Engineer: The target is an Ig-like domain-containing protein from Alphaproteobacteria, possibly one domain of it: MRNSLVFLAPLALAACADDPGESGDAAASVAQSSPASQVSDPQVNRWFYKRATQTVLFGPANSEGIVSLSCNLSLDEDDAMVAFQWLSAAQEGAEETVTVASGDRSVEFAVTGTASALGPDAIWNGEIAANDPAIAFLAAASEPLTFTLGNESVTTPADEAIDRVVTACN

The starting binder is a nanobody, numbered sequentially along its chain: EVQLVESGGGLVQPGGSLRLSCVGSGRFFDFKSMGWYRQAPGQEPEFLARISRKGRTEYADSVKGRFTISRDLAKSTVYLQMDYLKPEDTAVYYCNAQFRGWAGHAWGQGTQVTVSS

Folding the sequences together gives this model.
Amino acid sequence: MRNSLVFLAPLALAACADDPGESGDAAASVAQSSPASQVSDPQVNRWFYKRATQTVLFGPANSEGIVSLSCNLSLDEDDAMVAFQWLSAAQEGAEETVTVASGDRSVEFAVTGTASALGPDAIWNGEIAANDPAIAFLAAASEPLTFTLGNESVTTPADEAIDRVVTACN
Amino acid sequence: EVQLVESGGGLVQPGGSLRLSCVGSGRFFDFKSMGWYRQAPGQEPEFLARISRKGRTEYADSVKGRFTISRDLAKSTVYLQMDYLKPEDTAVYYCNAQFRGWAGHAWGQGTQVTVSS
Repeated sequence: MRNSLVFLAPLALAACADDPGESGDAAASVAQSSPASQVSDPQVNRWFYKRATQTVLFGPANSEGIVSLSCNLSLDEDDAMVAFQWLSAAQEGAEETVTVASGDRSVEFAVTGTASALGPDAIWNGEIAANDPAIAFLAAASEPLTFTLGNESVTTPADEAIDRVVTACN
Repeated sequence: EVQLVESGGGLVQPGGSLRLSCVGSGRFFDFKSMGWYRQAPGQEPEFLARISRKGRTEYADSVKGRFTISRDLAKSTVYLQMDYLKPEDTAVYYCNAQFRGWAGHAWGQGTQVTVSS
């Protein structure tokens, strides 16, 4: 086993702490008050939308995410695909089904253990046609989503950023 | 495992040119596309250009006509020719690849480009 994902170079999220932002009016009123209201909680798992790569990932801030969806536009093919990734160790070539439940409904799609281009372990990857009903289900969800893969599960809030990624794959 | 290594960045005067290179290495390097992004401090990464395995290209409007992506498949290398550089092009430039059978993106460590007199 080697390095898992070498998605380190675009740690641009660390550079965001460098924003000089406007702060003048708060200082005027609360020169005597505690700054306790300025909370950034990188420990809470969230959906993060990455416009440049049309990717949404769920996990801690500044991470590779636990699960992710991206618009995988192929310049060589007419078909748009949504690429799904579950960051968990897999056997290369293994086949599994991911089930995603939301409310009273669920959808399924296939994933394969694929050797990571960036690390020693295979991880779970799927490519799903952008017009597949499973993708429409994810994009339209308004209830929490539970992703299940074998004995593993991840529950996420619904997030409109998922629809944003799917729409990019039109 | 695959690594992407950028080179060719540096300091250049406005109106100048640079050529960036990105070399991919590793055992099972089988990309769908390779491309270039850039990021200035405090900003989100910006897509610039990409090239597919069959050689089809796409450019962001902001660089169309000034930047040219090309590749040498035998060397596992992609290039970005940048002409008529402006101070606004100052950023860290990242090589990017997407692979068959893998959903994510691979990124290089970046190379600094600074356009200043």

Where does it sit?

Analyst: CDR3 lies against the target's strands around Q85 and N125 and its loop around A117. CDR2 meets target L75 and D76, and the framework covers target T53 in a helix. All structures and binding outcomes here are computer predictions, not measurements.

Engineer: What affinity change is expected from W102->Y with A103->G, in CDR3?

Analyst: A predicted decrease from the start. W102 packs against target A117, L118 and N125, and A103 against A83, F84 and Q85. The variant cannot be placed reliably, so lost packing or a looser loop are only possible explanations.

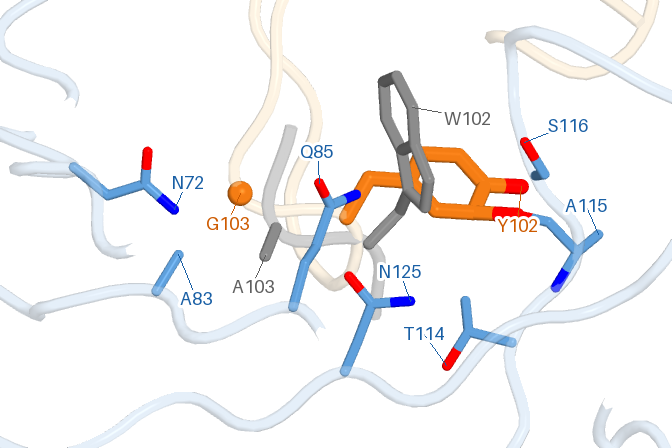
W102->Y and A103->G near target Q85 and N125, with old side chains gray, new ones orange and target residues blue. Each close-up shows one of several predicted models, with close polar atoms joined by dashes; the text goes by what most predictions agree on, which may be fewer bonds.

Engineer: Do M34->L in CDR1 and W102->E and G104->I in CDR3 favour binding or disfavour it?

Analyst: They are predicted to favour it, giving a new running best with all three. The binder shifts, and E102 gives up tryptophan's broad packing to touch target S116 and hydrogen-bond to the A117 backbone. Where G104 only grazes target Q85, I104 packs against E64, Q85 and L118. Position 34 makes no lasting contact either way. The added packing may help, but no mutation is isolated.

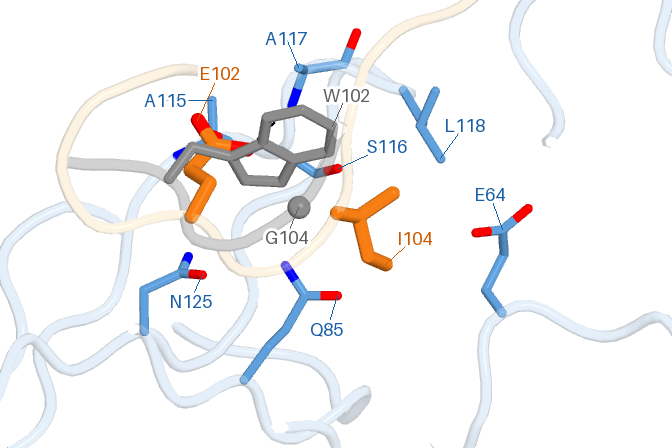
W102->E and G104->I near target Q85, A117 and L118, with the old binder overlaid on the new pose.

Engineer: How do K32->E in CDR1 and R56->D in CDR2 affect the bound state?

Analyst: Its predicted stability is about the same, so neither is kept. Position 32 swaps a hydrogen bond to the target's N72 backbone for one to S74. D56 still touches target L75, but replaces a salt bridge to D76 with a like charge nearby. A gain and a loss could be cancelling.

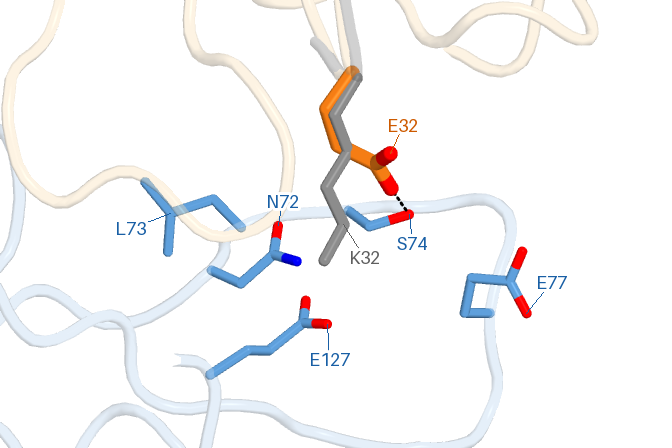
K32->E near target N72, S74 and E127.

Engineer: Is complex formation favoured or disfavoured by R50->F, in CDR2?

Analyst: Strongly disfavoured in the prediction. Both side chains pack against target L75, so that contact doesn't explain it. The binder shifts, and its G101 loses a backbone hydrogen bond to target E127.

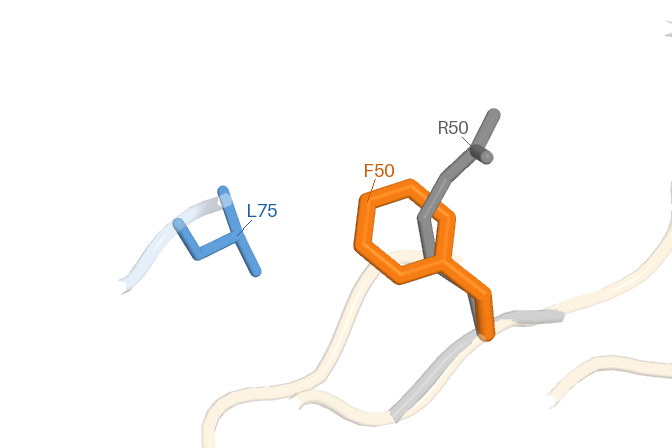
R50->F beside target L75, with the old binder overlaid on the new pose.

Engineer: What would you expect from R27->I in CDR1 with R50->E?

Analyst: Expect much weaker binding. I27 loses arginine's hydrogen bond to the target's A115 backbone. E50 still touches target L75, but brings a negative charge toward an acidic loop. Either could be costly.

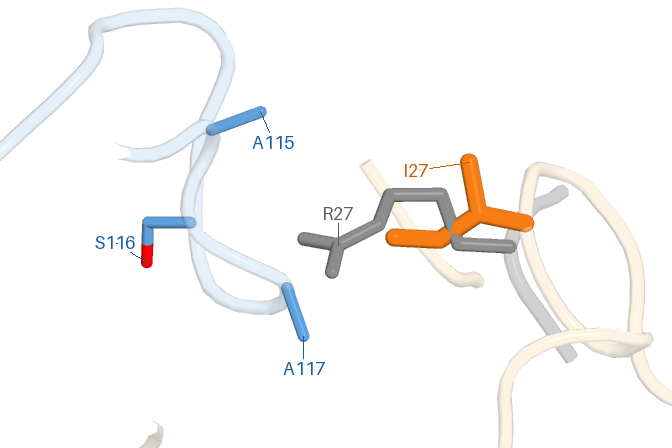
R27->I near target A115, S116 and A117.

Engineer: What is the expected affinity change for F29->L in CDR1 with R100->K in CDR3?

Analyst: A predicted increase, and both enter the running best. The pose moves: R100 pairs with target E77, whereas K100 packs against E127 and forms a salt bridge there. The new pairing may suit the loop better, though L29 could act indirectly despite having no lasting target contact, like F29.

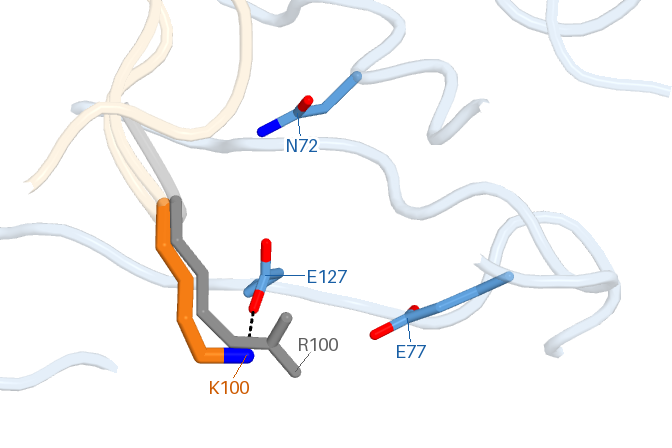
R100->K near target E77 and E127.

Engineer: Do S52->N and R56->I in CDR2, with N96->D in CDR3, help or hinder binding?

Analyst: They are predicted to hinder it greatly. S52 hydrogen-bonds to target D76, R56 forms a salt bridge with it, and N96 brushes target T53. No dependable pose emerges for the variant. Isoleucine cannot pair with D76, which may contribute.

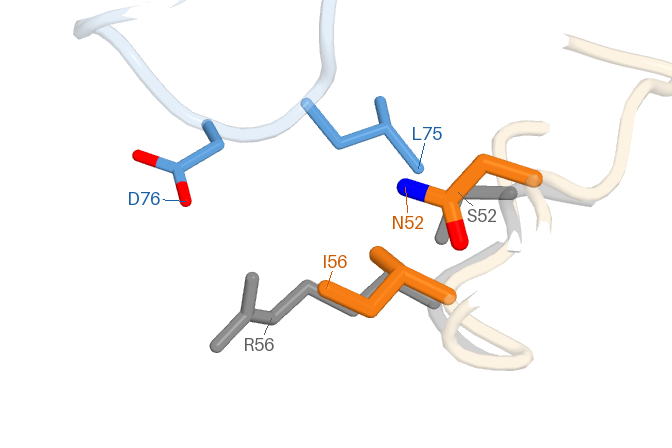
R56->I and S52->N near target L75 and D76.

Engineer: How would you characterise the impact of K32->E alone on the bound state?

Analyst: The modelled complex is stabilised, and this becomes the running best. K32 packs on target N72 and S74 and pairs with E127; E32 only skims the first two. As the binder resettles, R50 hydrogen-bonds to the target's L73 backbone, and A103 gains packing and a backbone hydrogen bond with Q85. The benefit seems indirect, perhaps because K100 already serves E127.

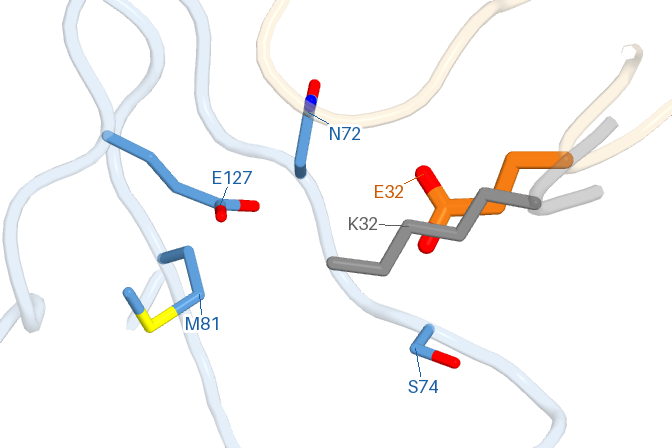
K32->E near target N72, S74 and E127.

Engineer: Does R50->Y make complex formation more or less favourable?

Analyst: Far less, by prediction. Tyrosine loses the hydrogen bond to the target's L73 backbone and hardly reaches L75. The pose shifts, and binder A103 and I104 lose their backbone bonds to target Q85. Arginine may help position the whole binder.

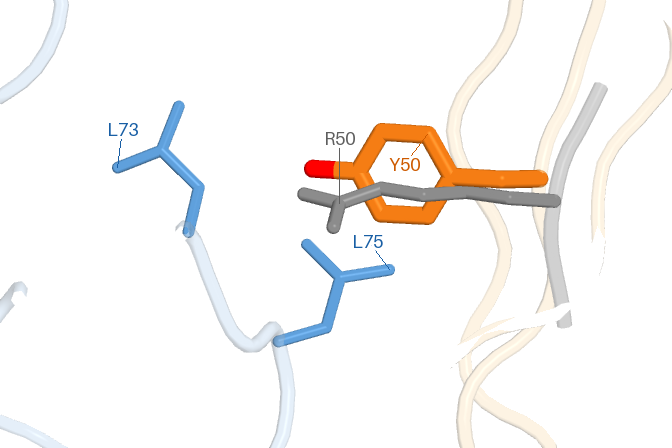
R50->Y near target L73 and L75.

Engineer: What should I expect from E102->Y with A103->Y?

Analyst: Much weaker binding, probably. Y102 rests on target T114 and A115, without glutamate's bond to the A117 backbone. Y103 reaches target S70 and N72 but loses Q85, and the binder's K100 separates from target E127. The rings may be too bulky for the previous fit.

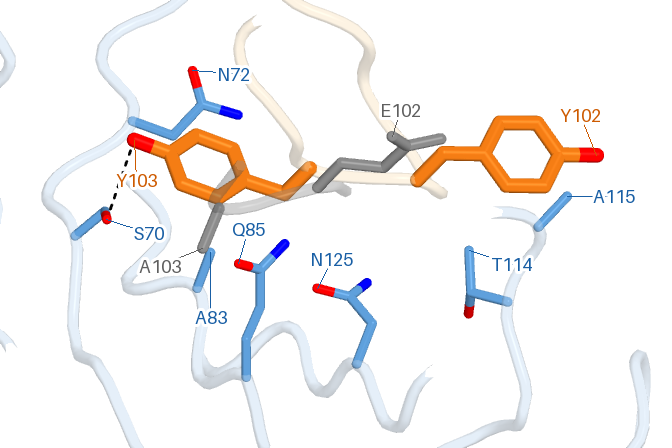
A103->Y and E102->Y near target S70, Q85 and A115, with the old binder overlaid on the new pose.

Engineer: How is affinity expected to change with R50->L and K54->R in CDR2, plus N96->M?

Analyst: It is predicted to fall. L50 keeps target L75 but cannot hydrogen-bond to L73. R54 holds target D76 as lysine does, while M96 loses a faint touch on T53. Binder R56 also loses its salt bridge to D76. Position 50 is a plausible cause, given its other substitutions, but isn't isolated.

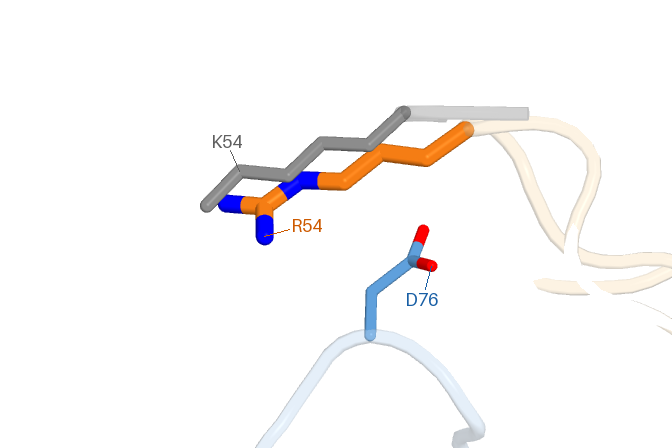
K54->R beside target D76.

Engineer: Is binding favoured by G101->Y with A103->L, in CDR3?

Analyst: It is heavily disfavoured in the model. G101 lightly touches the target's strands around A83 and N125; Y101 packs on E127, and binder K100 loses its salt bridge there. L103 touches more of the target, yet both it and I104 lack the backbone bonds to Q85. Extra bulk seems to displace the loop.

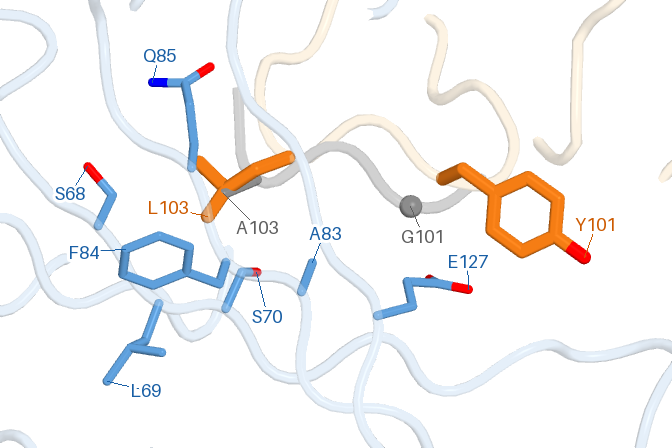
A103->L and G101->Y near target S68, Q85 and E127.

Engineer: What do E102->T and H105->L, also in CDR3, do to the bound state?

Analyst: They are predicted to destabilise it greatly. T102 leaves target S116 and A117 for faint contacts around Q85, while L105 packs on T53 as histidine does. Binder A103 loses target S68, L69 and its bond to Q85. That points toward position 102, without clearing 105.

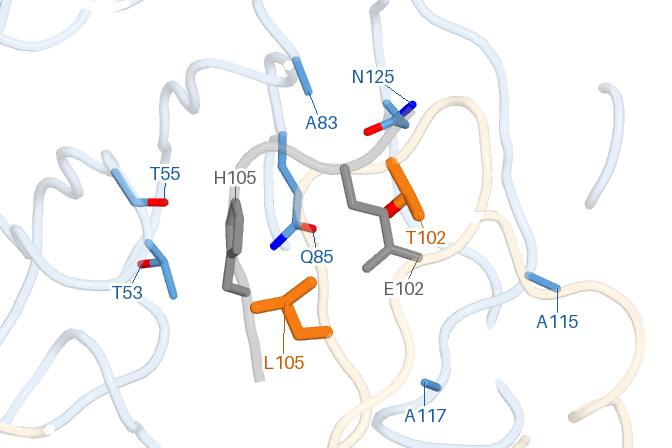
E102->T and H105->L near target T53, Q85 and A117.

Engineer: Is complex formation favoured or disfavoured by R53->E, in CDR2?

Analyst: Neither; the prediction is about level, so the running best stays. R53's backbone hydrogen bond to target D76 gives way to a nearby like charge, and binder A103 loses target Q85. The contacts don't explain why this is tolerated.

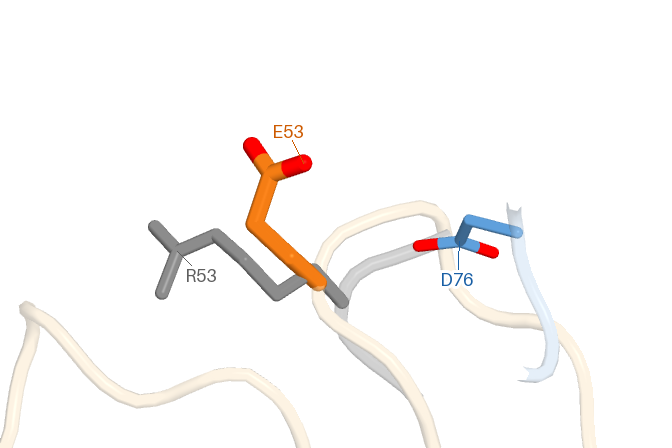
R53->E beside target D76.

Engineer: What would you expect if G101->D were applied?

Analyst: Expect far weaker binding. Aspartate retains only a faint touch on target N125, and binder A103 and I104 lose their backbone bonds to Q85. A side chain may crowd this spot, and its charge may conflict with target E127.

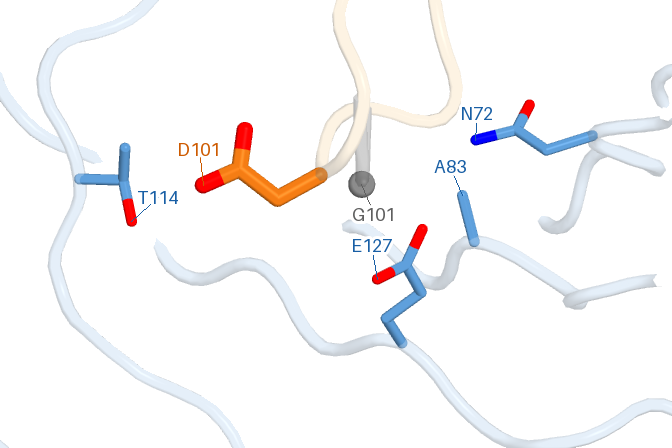
G101->D near target N72, A83 and E127.

Engineer: Which design comes out best overall?

Analyst: The one carrying F29->L, K32->E, M34->L, R100->K, W102->E and G104->I. It has a confidently modelled interface and far better predicted binding than the start: EVQLVESGGGLVQPGGSLRLSCVGSGRFLDFESLGWYRQAPGQEPEFLARISRKGRTEYADSVKGRFTISRDLAKSTVYLQMDYLKPEDTAVYYCNAQFKGEAIHAWGQGTQVTVSS

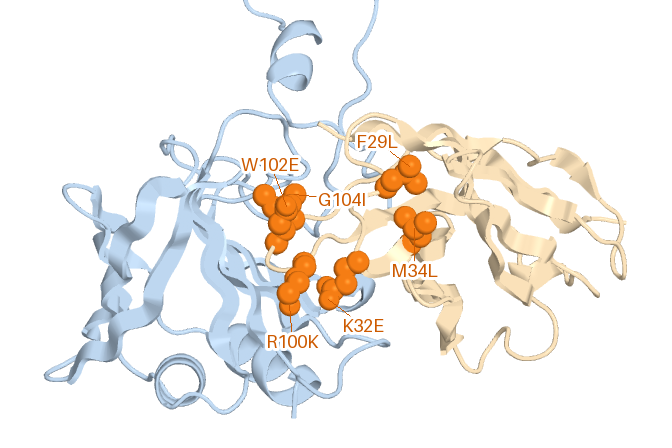
The final complex, with the target pale blue, the binder pale orange and side chains that differ from the start as orange spheres.

Engineer: So what does this target want from a binder?

Analyst: The predictions favour a close-fitting CDR3: K100 paired with target E127, glycine at 101, glutamate at 102 bonding to the A117 backbone, small A103 against the strands, and hydrophobic I104 on Q85 and L118. Much of that evidence comes from combined mutations.

In CDR2 they favour arginine at 50, by target L73 and L75, and probably S52 and R56 to engage D76. Alongside K100, glutamate beats lysine at 32. Binder Y37, H105 and W107 cover target T53, though none is varied alone.

The predictions argue against replacing R50, adding a side chain at 101, or enlarging 103, even when the larger residue touches more of the target.